# Nanobody mutations at the interface with a LytR/AlgR family regulator

The target was a LytR/AlgR family response regulator transcription factor from Aquirufa, or possibly one domain of it: MTVTIRKEQSCTLVIGDQTICIKDILRIEGEGNYSKFHMQDGSKIISCRTLKYFEPYLLERGFIRPSKSAIVNMNAIQAIDFNIHKSIRLVNQHQVTISRRQIKPLKDLFKAAAQQS

The starting nanobody was: QVQLQESGGGLVQAGGSLTLSCAVSGLTLSTHSMGWFRQAPGKEREFVAAIQWFNGFTYYTDSVKGRFTISRDNAKNTVFLQMNSLKPEDTAVYYCAAAGEYRFGNLDNPNLYDYWGQGTQVTVSS

The two are predicted to dock like this:
């Protein structure tokens, strides 16, 4: 797998003194009152805001909330196991757990997404 | 039953173009990825291109980048492979395939594909 052609996500997010492009985010991890951004290049960015703060902006822009502790970029997903492991594997091989409450909404999301031309 | 039906193959001169089509029935494509593979005589089947249905993301092997374009038509449940600037080394049987449900990465691995078409021959003369 050598080339991915994706629609350009030019939207940005300001965290402290950093401006980041949301397309470069793999996932965001909730840790207590902080959020840890795991970036495509392997770097990590810490915000003093919780996941709830970022959720409204990101969920409209190609991200999902599979649990209380994680927001995931849909473009970073390699595979999903809804049945046995109830987890999302990302392109960096990290696995994110899907909470029981999110199984059906996420399945519905992927089915509905195909109907948008 | 799941069916993948390729069409559009044929004989073409080097530098020419062809469009392959793959009509899919019996699958809910929104949770699958689709791929094109090819097999030249005496060689193993090799990955050409893939598309994730739900988001339209595409992937290509290096030798076809800039020349081939994979695309989809949601209304027709059809995948296309536009092949431009064809070379004799593109000569092969081209197969359409559908990956297992919720498999979006490692799409160059033929073992992740559960359904295969019968193939269409593309021959590029020098």
């Amino acid at each position: 797998m050598t080339v991915t052609i994706r629609k350009e996500q030019s939207c940005t997010l300001v965290i402290g003194d950093q401006t980041i492009c949301i397309k470069d985010i793999l996932r965001i991890e909730g840790e207590g009152n902080y959020s840890k951004f795991h970036m495509q290049d392997g770097s990590k960015i810490i915000s003093c805001r919780t996941l709830k703060y970022f959720e409204p902006y990101l969920l409209e822009r190609g991200f999902i909330r599979p649990s209380k502790s994680a927001i995931v970029n849909m473009n970073a997903i390699q595979a999903i196991d809804f049945n046995i492991h109830k987890s999302i594997r990302l392109v960096n091989q990290h696995q994110v757990t899907i909470s029981r409450r999110q199984i059906k909404p996420l399945k519905d999301l992927f089915k509905a997404a195909a109907q948008q031309s | 039953q799941v069916q993948l039906q390729e069409s559009g193959g044929g004989l073409v001169q080097a530098g020419g173009s062809l469009t392959l089509s793959c009509a899919v029935s019996g699958l809910t494509l929104s949770t699958h990825s689709m791929g094109w593979f090819r097999q030249a005589p005496g060689k193993e089947r090799e990955f050409v291109a893939a598309i994730q249905w739900f988001n339209g993301f595409t992937y290509y092997t290096d030798s076809v980048k800039g020349r081939f374009t994979i695309s989809r038509d949601n209304a027709k449940n059809t995948v296309f492979l536009q092949m431009n600037s064809l070379k004799p080394e593109d000569t092969a049987v081209y197969y359409c395939a559908a990956a297992g449900e919720y498999r979006f990465g490692n799409l160059d691995n033929p073992n992740l594909y559960d359904y295969w078409g019968q193939g269409t021959q593309v021959t590029v003369s020098s």

All structures and binding outcomes described here were computed, not measured. Numbering is sequential along each chain, with no antibody scheme, and residues belong to the nanobody unless labelled as the target's.

## The site

In the starting design, the first baseline, CDR3 lay along a target strand. Y102 formed a backbone hydrogen bond with target I80, as F104 and G105 did with target Q78. The ring of Y102 rested against target I80, F82 and F110, and that of F104 against target I77, I80 and F110.

CDR1 and CDR2 met helical residues. S30 touched target A114, F54 covered target M74, F110 and A113, and F57 lay on target N75. Framework residue N74 hydrogen-bonded to the backbone of target A114.

## CDR3 along the target strand

The first mutant, G56->K, F104->Y and G105->D, was predicted to be strongly deleterious. It could not be placed reliably on the target. G56 had made no lasting contact, whereas the other two positions had paired with the strand. A hydroxyl and a negative charge may be costly beside this hydrophobic patch, though their effects were not separated.

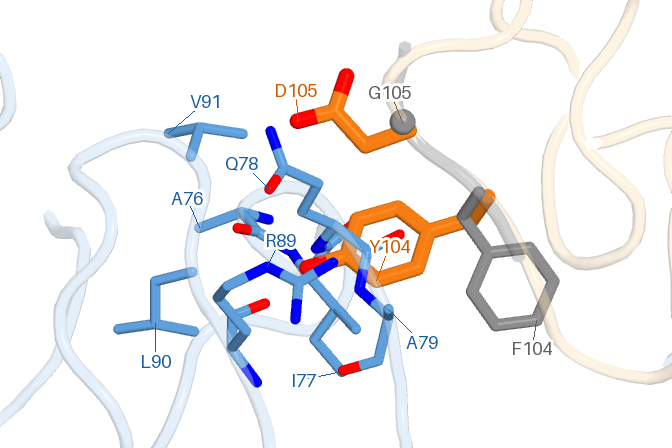
F104->Y and G105->D overlaid on the baseline pose near target I77, Q78 and A79, with old side chains gray, new ones orange and target residues blue. In every panel, a dashed line is a polar contact in that particular model; the text counts only contacts that most of the models share.

With Y59->K, Y102->H and R103->F, predicted binding was much weaker. No dependable binding mode emerged. Removing R103 should have eased repulsion from nearby target R89, but the smaller, more polar histidine may have covered target I80, F82 and F110 poorly. Y59 had no regular partner.

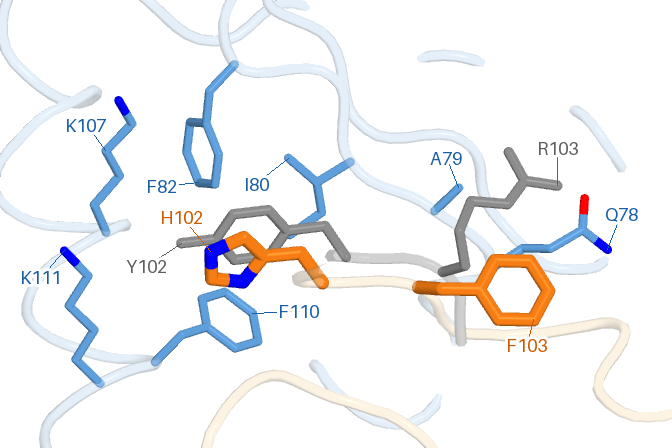
Y102->H and R103->F overlaid on the baseline pose near target I80, F82 and F110.

The combination of W53->F, G105->A and D108->G was predicted to be very harmful. Position 53 still only grazed the target, and position 108 stayed out of contact. A105 leaned on target Q78 but lacked glycine's backbone hydrogen bond to it, suggesting that a methyl contact was poor compensation for strand pairing.

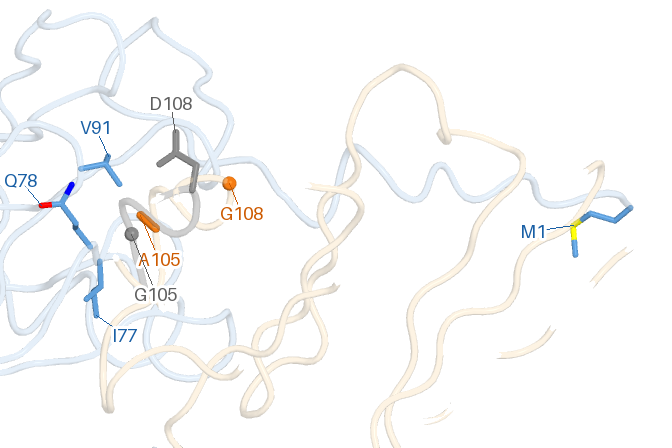
G105->A and D108->G, shown with target I77, Q78 and V91.

## CDR1, CDR2 and the surface around target F110

The mutant carrying T31->V, F57->V and Y59->A was expected to be a stronger binder and became the baseline. Valine replaces threonine's hydroxyl with a methyl, and V31 settled against target F110, which T31 had only brushed. V57 met target R6 instead of target N75, while A59 made no lasting contact. As the pose shifted, packing against target A114 passed from S30 to F54. Better hydrophobic cover of target F110 was a plausible cause, but no mutation was tested alone.

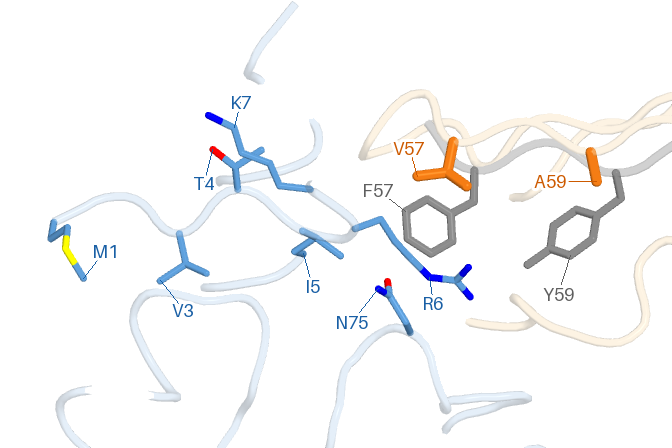
F57->V and Y59->A, shown with target I5, R6, K7 and N75.

On this baseline, V31->I, Q52->R and Y102->D were predicted to be highly deleterious. The complex was too uncertain to assign new contacts. Isoleucine kept position 31 hydrophobic, and Q52 had not engaged the target. The likeliest liability was aspartate, which substituted a charge for the ring lying on target I80, F82 and F110.

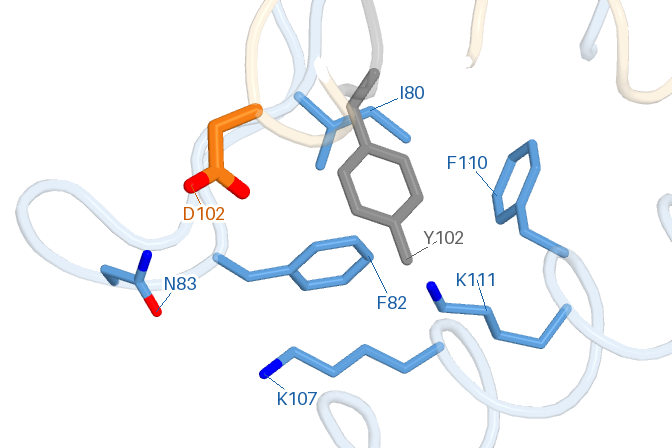
Y102->D superimposed on the baseline pose beside target I80, F82 and F110.

Predicted binding was also far weaker after S30->Y, R103->P and G105->A. The mutant's orientation was unresolved. In the baseline, S30 hydrogen-bonded to target K111, which a bulky tyrosine might not reproduce. R103 had made little contact, but proline there could distort the backbone between the strand-pairing residues Y102 and F104.

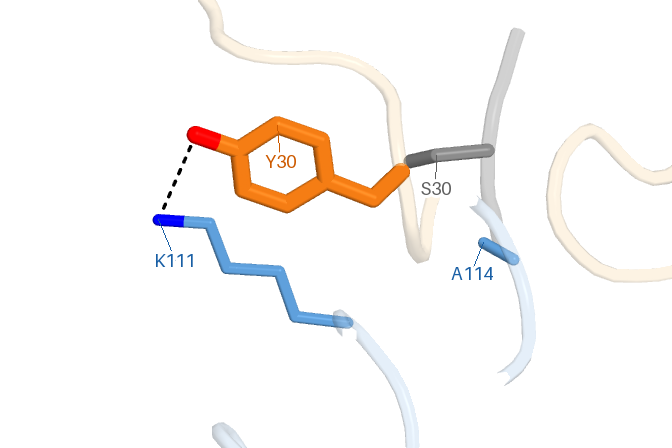
S30->Y, shown with target K111 and A114.

S30->K, F54->L and N106->G together gave a design expected to be a much weaker binder. It had no trustworthy placement. Lysine may have been repelled by target K111, and leucine offered less surface than the ring that had spanned target F110, A113 and A114. N106 had only skimmed target Q78.

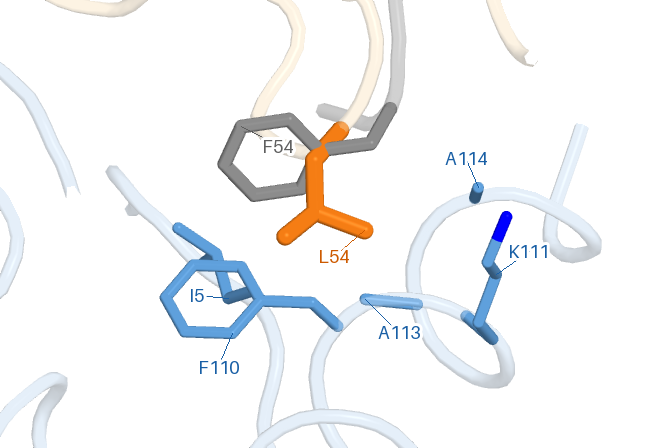
F54->L superimposed on the baseline pose beside target F110, A113 and A114.

The mutations S30->R, R103->H and G105->Q were predicted to be very harmful. In a shifted pose, H103 rested on target A79, but neither R30 nor Q105 held a lasting contact. The hydrogen bonds to target K111 and Q78 were thus gone, and V57 left target R6. These losses probably outweighed the gain, although they could not be traced to one mutation.

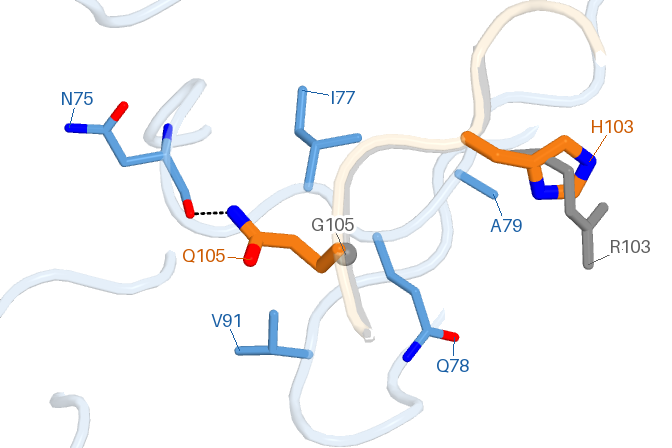
G105->Q and R103->H, shown with target N75, I77, Q78 and A79.

For S30->D, F54->Y and N55->Q, predicted binding was much weaker. No reliable complex was obtained. The added hydroxyl at position 54 may have suited nonpolar target F110, A113 and A114 poorly. The earlier contacts explained little else, since aspartate could in principle pair with target K111 and N55 had no regular partner.

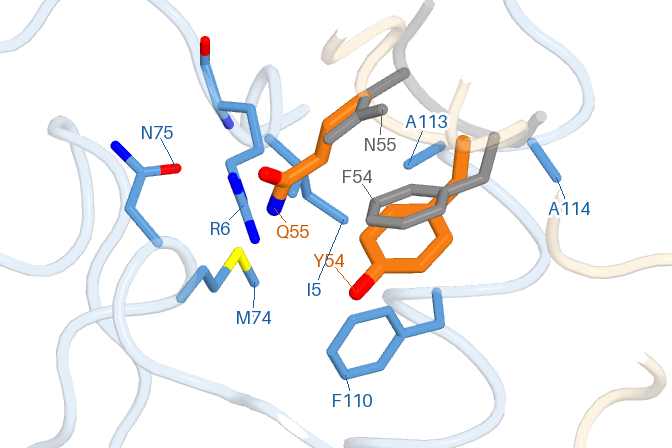
F54->Y and N55->Q overlaid on the baseline pose near target M74, N75, F110 and A113.

## The CDR3 aromatic pair and its neighbours

A mutant with Y102->F, R103->K and G105->V was predicted to be strongly deleterious. Its position on the target was uncertain. The first two mutations were conservative, whereas branched valine restricts the backbone and may have disrupted pairing with target Q78. A role for the lost Y102 hydroxyl could not be excluded.

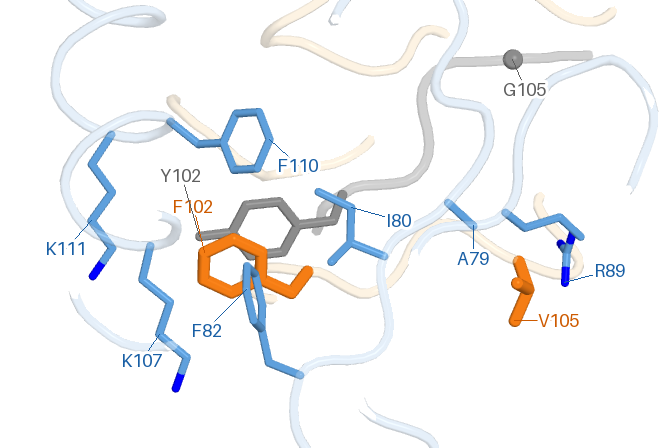
Y102->F and G105->V, shown with target A79, I80, F82 and F110.

Combining S30->V, N55->T and F104->Y was expected to yield a far weaker binder. The new contacts could not be established. Valine cannot make serine's side-chain hydrogen bond, and tyrosine again added a polar group to the ring facing target I77, I80 and F110. Either could have contributed.

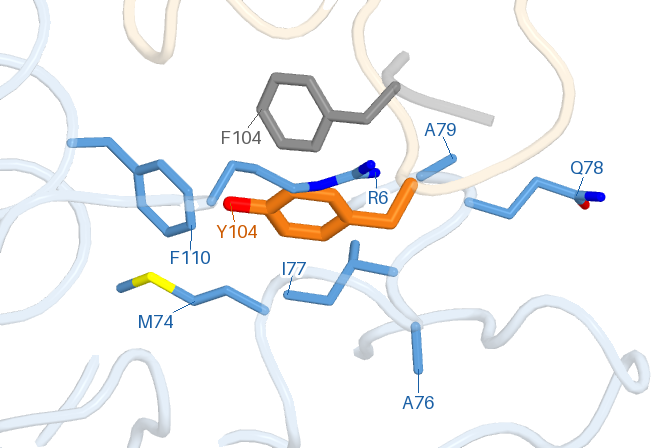
F104->Y overlaid on the baseline pose near target M74, I77, Q78 and F110.

V57->P, E101->N and Y102->R were jointly predicted to be very harmful. No convincing arrangement was found. Asparagine removed the charge behind E101's salt bridge with target K111, while arginine replaced an aromatic contact with a positive charge near that lysine. Proline might also have reshaped CDR2 where it met target R6.

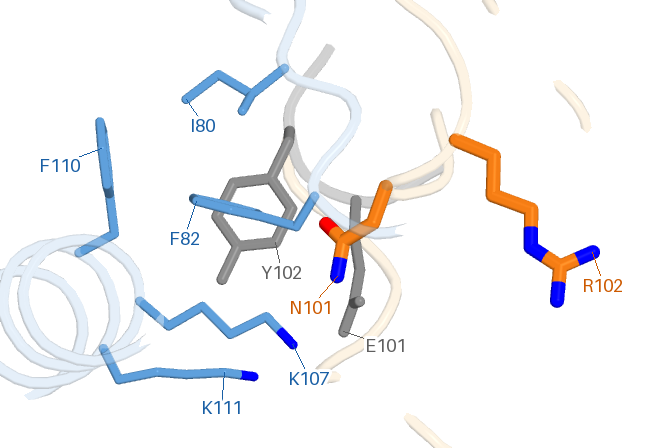
Y102->R and E101->N superimposed on the baseline pose beside target F82, K107, F110 and K111.

V57->I, G105->Q and N106->P were predicted to be beneficial, and this mutant became the baseline. Q105 kept the backbone hydrogen bond with target Q78, lay against that residue and added hydrogen bonds to the backbone of target N75 and I77, a role suited to its long, amide-tipped side chain. The pose shifted, with I57 resting on target N75 and N55 hydrogen-bonding to it. S30 bonded to the backbone of target F110 and regained target A114, while F54 left target A113 and A114.

The same glutamine had made no lasting contact alongside R30 and H103, so its value apparently depended on context. P106 hardly touched the target but may have stiffened the loop in a useful shape.

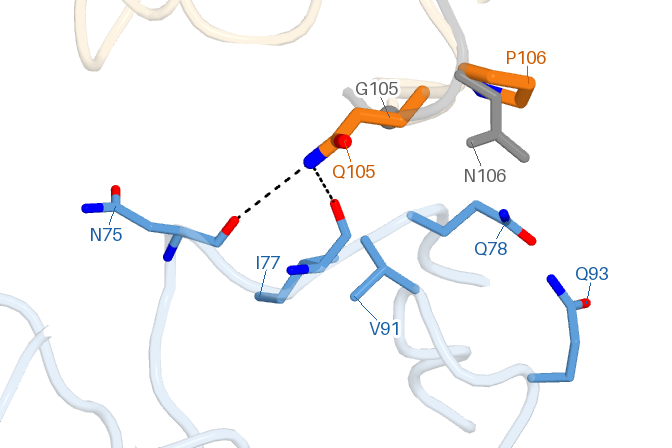
G105->Q and N106->P, shown with target N75, I77 and Q78.

Against this baseline, predicted binding was far weaker with F54->S, Y102->S and F104->N. The mutant lacked a credible pose. Small polar groups replaced the rings that had covered target I5, M74, I77, I80, F82 and F110, probably dismantling the hydrophobic core of the interface.

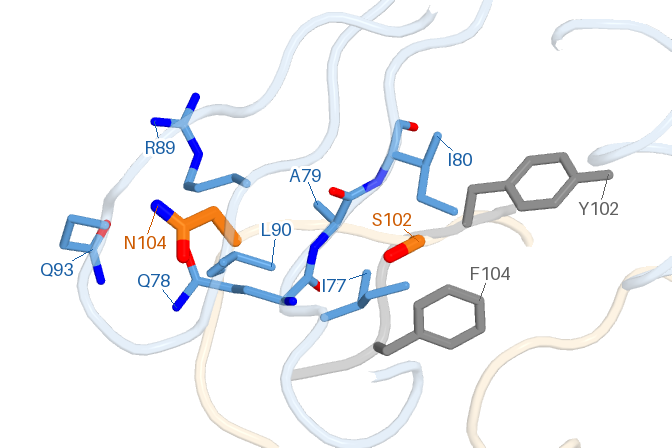
Y102->S and F104->N overlaid on the baseline pose near target I77, Q78, A79 and I80.

## The polar rim around target N75

The set T28->V, N55->D and E101->I was predicted to be highly deleterious. Its binding geometry remained undefined. T28 had only brushed target K111, and E101 had no lasting contact in this baseline. Aspartate may have upset the hydrogen bond from position 55 to target N75 because it lacks asparagine's side-chain donor.

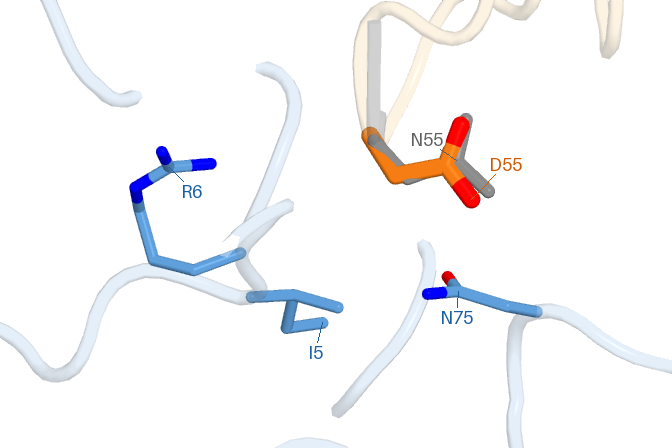
N55->D superimposed on the baseline pose beside target I5, R6 and N75.

The design with S30->R, I57->R and Q105->G was expected to be a much weaker binder. It could not be positioned with confidence. Reverting to glycine removed the side chain that had reached toward target N75 and I77. The arginines also brought bulk and positive charge to positions that had earlier contacted target K111 and R6, possibly causing repulsion.

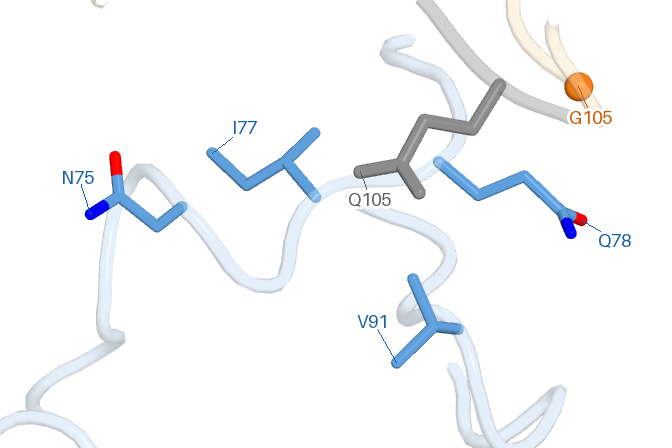
Q105->G overlaid on the baseline pose near target N75, I77 and Q78.

## The whole interface

The best design carried T31->V, F57->I, Y59->A, G105->Q and N106->P. It was expected to be a stronger binder than the starting nanobody, and its interface was modelled with moderate confidence.

Its sequence was: QVQLQESGGGLVQAGGSLTLSCAVSGLTLSVHSMGWFRQAPGKEREFVAAIQWFNGITAYTDSVKGRFTISRDNAKNTVFLQMNSLKPEDTAVYYCAAAGEYRFQPLDNPNLYDYWGQGTQVTVSS

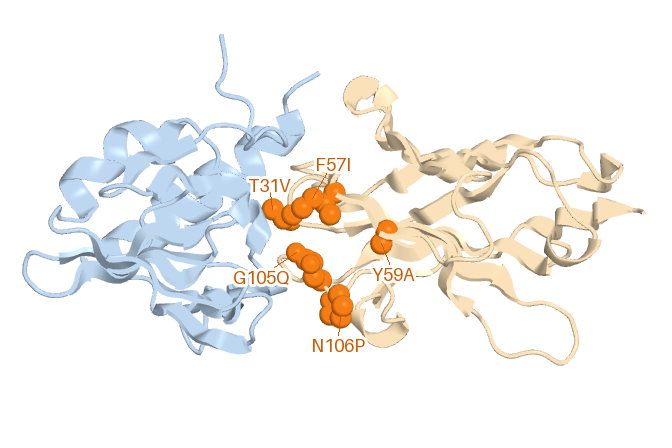
The final complex, with the target pale blue, the nanobody pale orange and side chains that differ from the start as orange spheres.

The predictions favored a hydrophobic cluster around target F110, made of phenylalanines at 54 and 104, tyrosine at 102 and valine at 31. They also favored backbone pairing of positions 102, 104 and 105 with target I80 and Q78. At 105, that pairing was supported by glycine, or by glutamine in the company of P106 and I57, where it added further hydrogen bonds. At the rim, the preferred design had a small hydrogen-bonding serine at 30, with a neutral amide at 55 and an aliphatic side chain at 57 facing target N75.

The predictions disfavored every mutant that replaced S30, F54, Y102 or F104, even conservatively, and those with alanine, valine or aspartate at 105. Mutants altering N55, E101 or R103 also fared poorly. Because mutations always came in groups, these preferences apply most firmly to the combinations tested.